How can a helical binder cover a patch of hydrophobic side chains while also satisfying the charges and backbone groups around it? That is the problem posed by this site on a cupin type-2 domain-containing protein, where valine-rich strands lie among acidic residues, histidines and prolines.

Target sequence: MQEVPQAASETVEVVDGVHLTQLAAGEAMSVQHFHIEPSAVVPEHSHPHEQVGYVITGTLTFEVDGEEFVVGPGDSYVVPGDEPHGAENRRDDPVSGIDVFSPPRTDPDWLD

Starting binder, a 71-residue miniprotein: SAEEKMQARLDRESAMLEEFIEERLRDDPELRREAMRYLEEFRRYRREGDLEAARRAMLAGLRIQYEEYMR

Every structure and every shift in binding described here comes from computation, not measurement. Each design makes one edit to the reference, the best binder so far, and the edit is carried forward only if predicted binding improves.

Is glutamine in place of the binder's Arg12 likely to hurt the interaction?

Result: No, predicted binding stays about the same. In helix 1, Arg12 forms a salt bridge with target Asp16, which glutamine only grazes. Binder Arg9 also loses its hydrogen bond to that aspartate's backbone, so both contacts appear dispensable here.

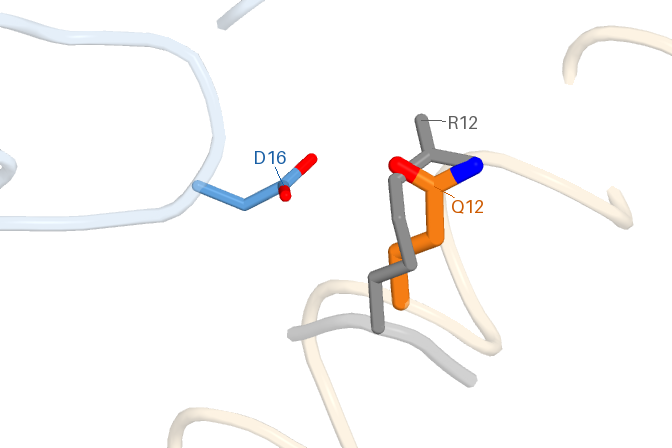
Glutamine (orange) in place of Arg12 (gray), with target Asp16 in blue. In every panel, a dashed line is a polar contact in that particular model; only those that persist from model to model count as bonds in the text.

With tyrosine in place of Arg63, would the binder hold the target more firmly?

Result: No, less firmly, according to the prediction. Arg63, in helix 3, pairs with the charge of target Glu44 and hydrogen-bonds to its backbone. The design cannot be placed reliably on the target, but losing that charge pairing is a plausible cause.

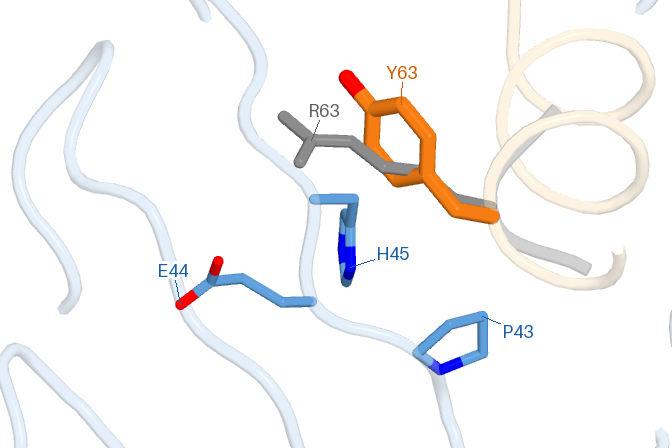
Tyrosine in place of Arg63, with target Pro43, Glu44 and His45.

Does glutamate in place of Met16 make a better binder than the reference?

Result: No, it is predicted to be poorer. Met16, in helix 1, rests against target Glu13, Val15 and Asp16. No dependable structure emerges for the design, though an acid would presumably be repelled by those two acidic neighbours.

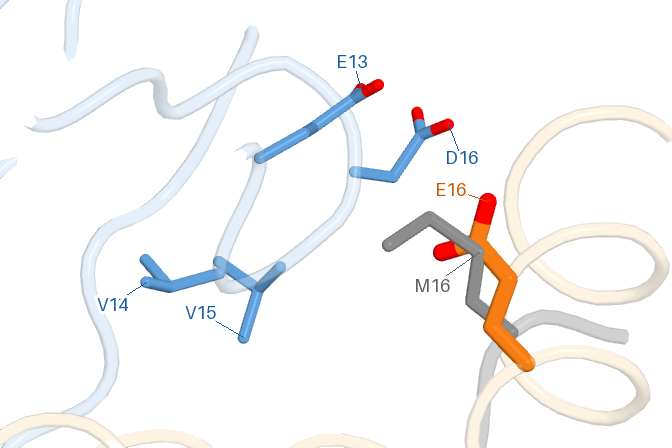
Glutamate in place of Met16, with target Glu13, Val15 and Asp16.

Does leucine in place of Met70 sacrifice binding strength?

Result: No, computed strength is preserved. At the end of helix 3, leucine loses methionine's contact with target Phe101 but still lies against target Arg105. It also keeps the hydrogen bond to that arginine, which uses the binder's backbone and may explain the tolerance.

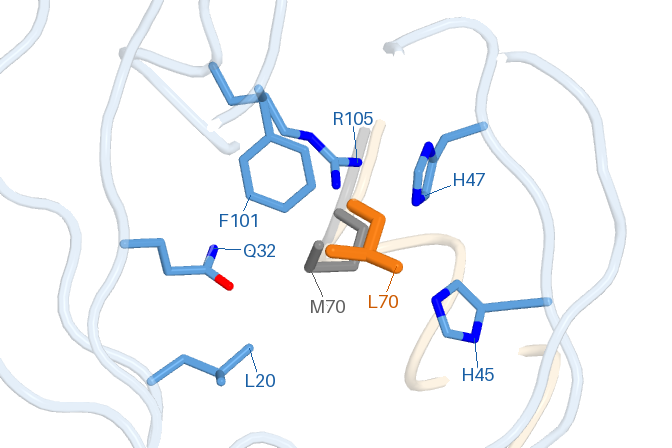
Leucine in place of Met70, with target His47, Phe101 and Arg105.

Say we put threonine in place of Tyr66. Gain, loss, or no real change?

Result: A predicted loss. From helix 3, the tyrosine spans target Val14, Val15, Leu20, Val42, Pro43 and His45. The design's position on the target is uncertain, but threonine is probably too short to cover this largely hydrophobic surface.

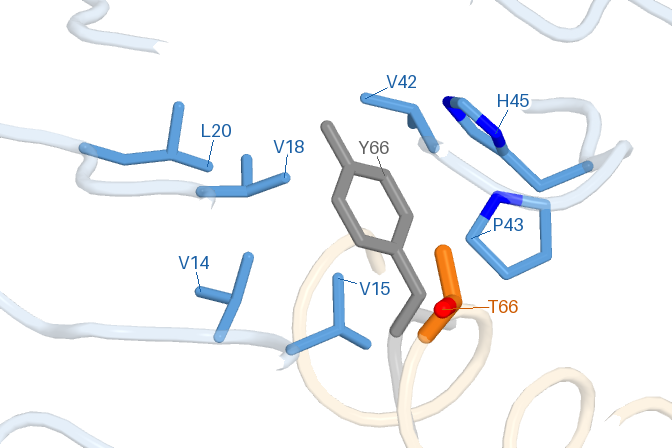
Threonine in place of Tyr66, with target Val14, Leu20, Val42 and His45.

With phenylalanine in place of Gln65, is the binder stronger or weaker than the reference?

Result: Far weaker, as modelled. Gln65, in helix 3, hydrogen-bonds to the backbone of target Val14 and touches target Val15. A phenyl ring cannot supply that bond and may crowd the strand, although there is no trustworthy complex to inspect.

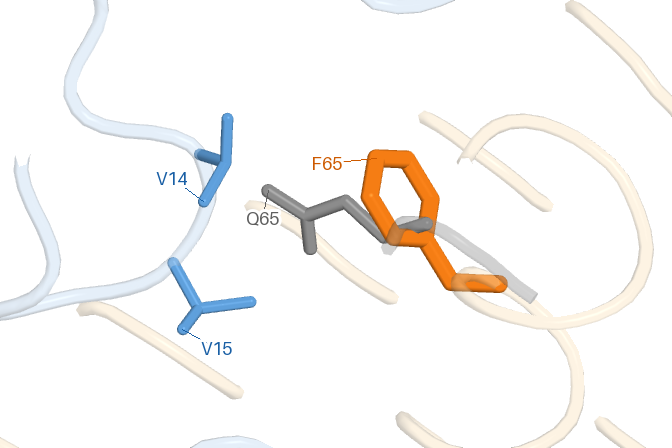
Phenylalanine in place of Gln65, with target Val14 and Val15.

Is proline in place of Arg24 likely to hurt the interaction?

Result: No, it is predicted to help, and this design becomes the reference. The helix 1 position trades a salt bridge with target Asp112 for packing against target Trp110, which binder Phe20 now touches too. Binder Glu67 gains a hydrogen bond to the backbone of target Ser46, and binder Tyr69 reaches target Pro108. Meanwhile, binder Arg9 loses contact with target Ser39 and its hydrogen bonds to the target backbone at Asp16 and Pro38.

Proline packs well against aromatic rings and often bends helices, so the benefit may reflect both the local contact and a broader repositioning.

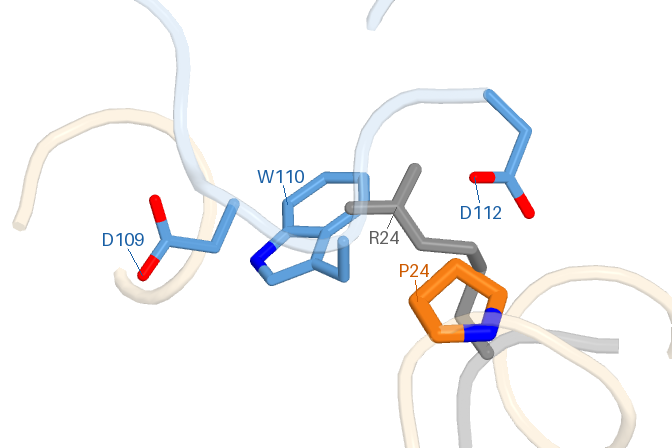
Proline in place of Arg24, with target Asp109, Trp110 and Asp112.

Would the binder hold on more firmly with glutamate in place of Arg56?

Result: No, it is expected to hold about as firmly as before. Neither side chain at this helix 3 position engages the target consistently. New contacts elsewhere, from binder Arg9 to target Pro38 and binder Tyr69 to target Leu111, bring no evident benefit.

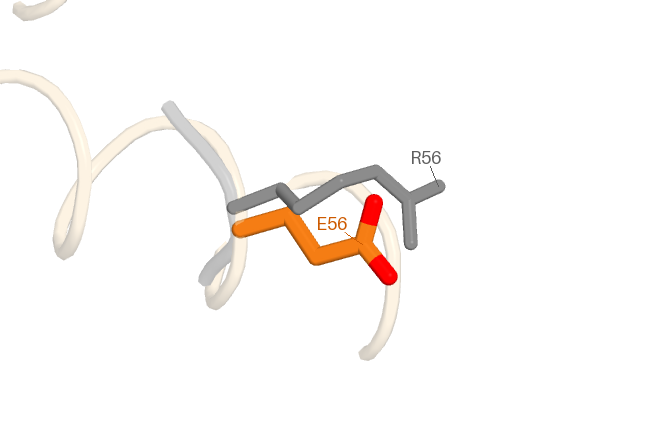
Glutamate in place of Arg56, with no target residue near enough to draw.

Is the design with arginine in place of Tyr69 a better binder than the reference?

Result: No, its predicted binding is poorer. In the reference, this helix 3 tyrosine covers target Val12, Val14, Leu20, Pro108 and Trp110, with hydrogen bonds to target Gln22 and Arg105. Arginine retains only the Val14 contact. Binder Phe20 and Pro24 also leave target Trp110, and binder Met70 leaves target His47, suggesting that the tyrosine supports the surrounding packing.

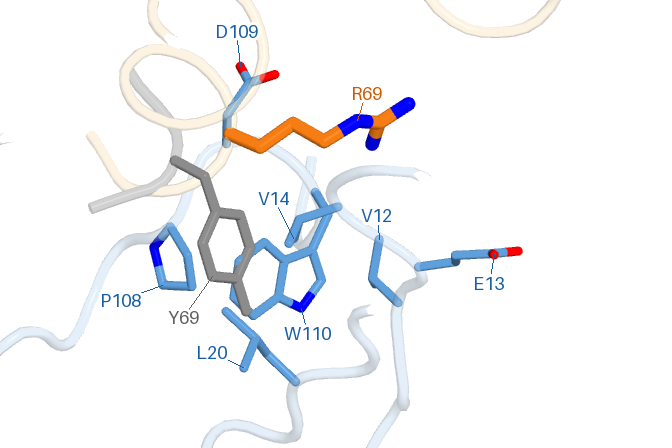
Arginine in place of Tyr69, with target Val12, Val14, Pro108 and Trp110.

Does methionine in place of Tyr66 cost binding strength?

Result: No, modelled strength is maintained. Methionine keeps target Val14, Val42 and His45 while giving up Val15, Leu20 and Pro43, and binder Tyr69 picks up target Leu111. Given threonine's result, the position seems to need hydrophobic reach, with or without a ring.

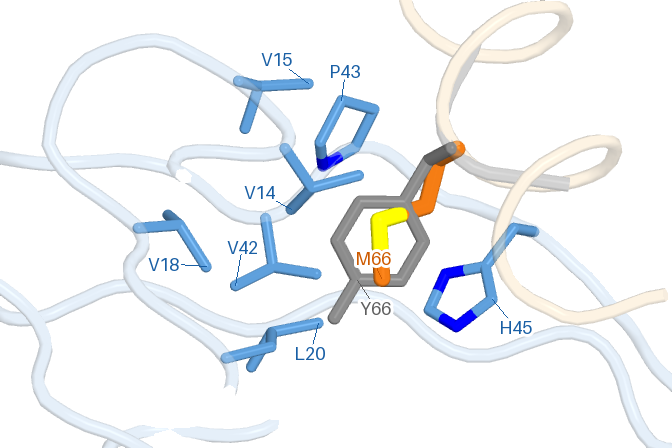
Methionine in place of Tyr66, with target Val14, Val42 and His45.

Suppose the binder has serine in place of Met16. Does binding gain, lose, or stay level?

Result: It is predicted to lose. Serine only brushes target Asp16 and no longer reaches target Glu13 or Val15. Binder Arg9 gains contacts, but binder Glu67 and Tyr69 lose their hydrogen bonds to the target. Since both serine and glutamate fall short, methionine's long nonpolar chain probably matters in itself.

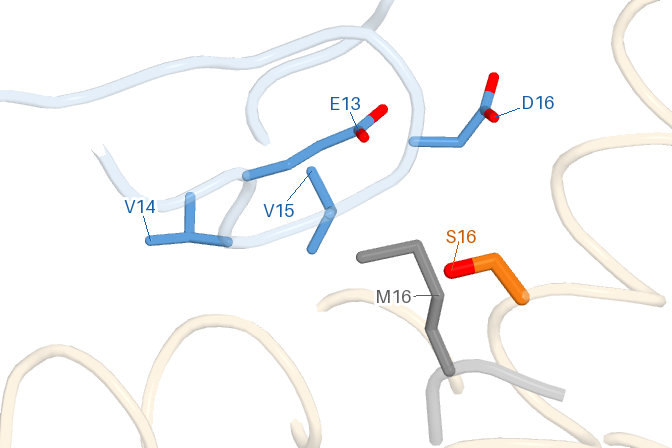
Serine in place of Met16, with target Glu13, Val15 and Asp16.

Which better describes the design with phenylalanine in place of Tyr69: stronger than the reference, or weaker?

Result: Weaker, by prediction. Phenylalanine keeps the ring's packing and adds target Leu111, yet the hydrogen bond to target Gln22 disappears, as does the one from its backbone to target Arg105. The two side chains differ only by a hydroxyl, which apparently contributes something that packing cannot replace.

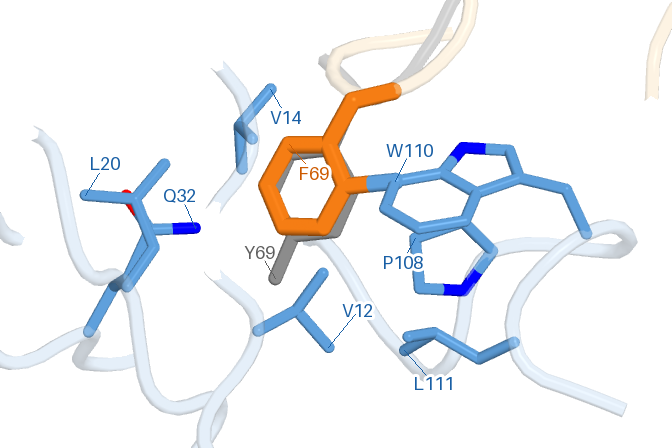
Phenylalanine in place of Tyr69, with target Val14, Pro108, Trp110 and Leu111.

Is tyrosine in place of Leu62 likely to harm the interaction?

Result: Yes, the predicted harm is large. Leu62, in helix 3, sits against target Val15 and Pro43. The design yields no convincing bound arrangement, perhaps because a rigid ring with a polar tip fits poorly in this nonpolar spot.

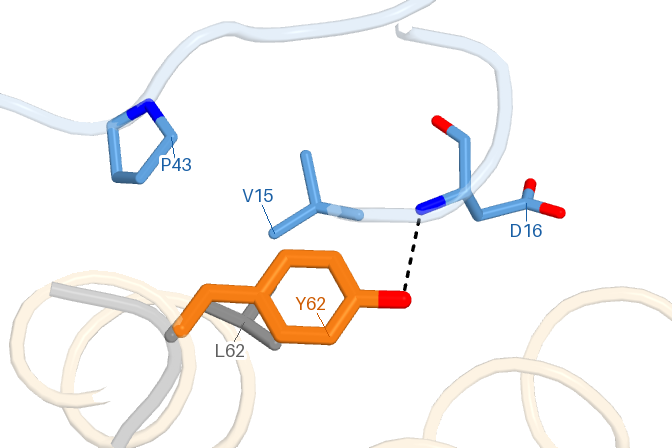
Tyrosine in place of Leu62, with target Val15, Asp16 and Pro43.

Would glutamine in place of the binder's Glu13 give a firmer hold?

Result: Yes, the computed hold is firmer, and this design becomes the reference. The helix 1 glutamate puts a negative charge near target Asp16, whereas glutamine is neutral and makes only glancing contact. Binder Arg9 regains its hydrogen bonds to the target backbone at Asp16 and Pro38 and settles against target Ala40. Relief of repulsion is the likely explanation.

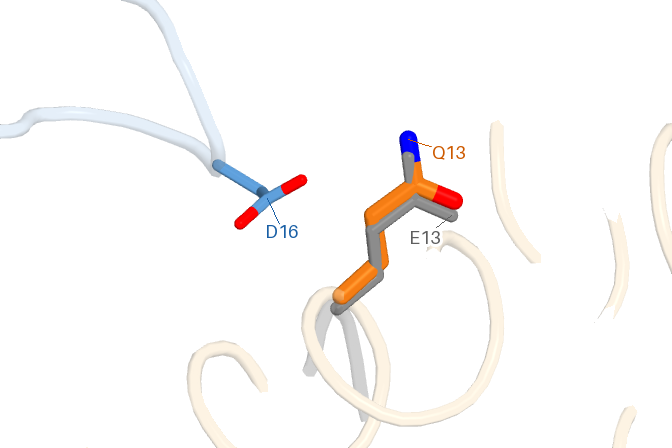
Glutamine in place of binder Glu13, with target Asp16.

Does methionine in place of Leu62 give a better binder than the reference?

Result: Yes, it is predicted to bind better and becomes the new reference. Both residues touch target Val15 and Pro43, so the contacts alone do not explain the gain. A flexible, unbranched chain may fit more closely than either leucine or tyrosine.

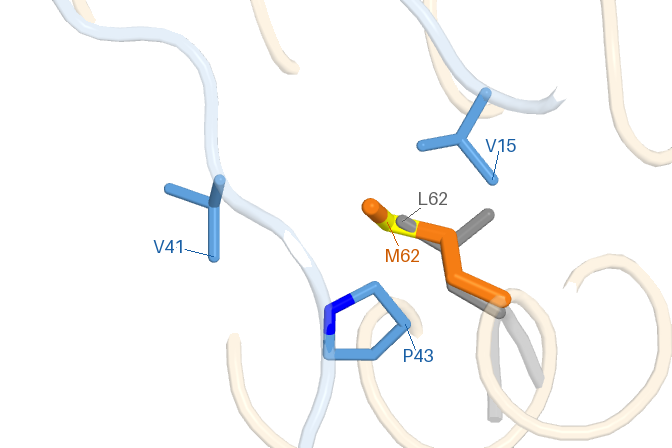
Methionine in place of Leu62, with target Val15, Val41 and Pro43.

Does glycine in place of Glu68 sacrifice binding strength?

Result: Yes, predicted strength falls sharply. Either residue only skims target Pro108 and Trp110, so local contacts do not account for it. Farther away, binder Gln13 moves against target Asp16, while binder Arg9 loses target Ala40 and its hydrogen bonds to the target backbone at Asp16 and Pro38. Glycine tends to destabilize helices, and a looser helix 3 could disturb the whole interface.

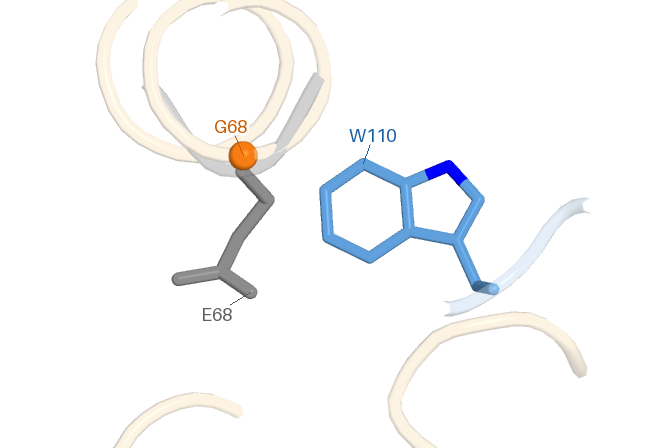
Glycine in place of Glu68, with target Trp110.

The best design overall carries glutamine in place of Glu13, proline in place of Arg24 and methionine in place of Leu62. It is predicted to bind far better than the starting binder, and its interface is modelled with confidence.

Final sequence: SAEEKMQARLDRQSAMLEEFIEEPLRDDPELRREAMRYLEEFRRYRREGDLEAARRAMLAGMRIQYEEYMR

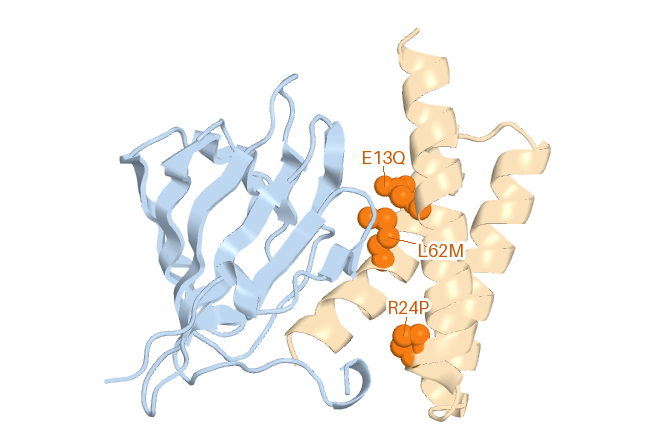
The final complex, with the target pale blue, the binder pale orange and the side chains that differ from the start as orange spheres.

The predictions favor a binder whose helix 3 covers the target's hydrophobic strands and meets their polar groups. That means flexible methionine at binder position 62, a large hydrophobic side chain such as tyrosine or methionine at 66, and tyrosine with its hydroxyl at 69. Alongside them, Arg63 pairs with target Glu44 and Gln65 bonds to the backbone of target Val14. In helix 1, the predictions favor neutral glutamine at 13 near target Asp16, methionine at 16 against target Val15, and proline at 24 against target Trp110.

Binder positions 12, 56 and 70 tolerate the edits tried. The choices to avoid are acids near target Asp16, short polar residues at binder positions 16 and 66, aromatic rings at 62, 63 and 65, arginine or phenylalanine at 69, and glycine at 68.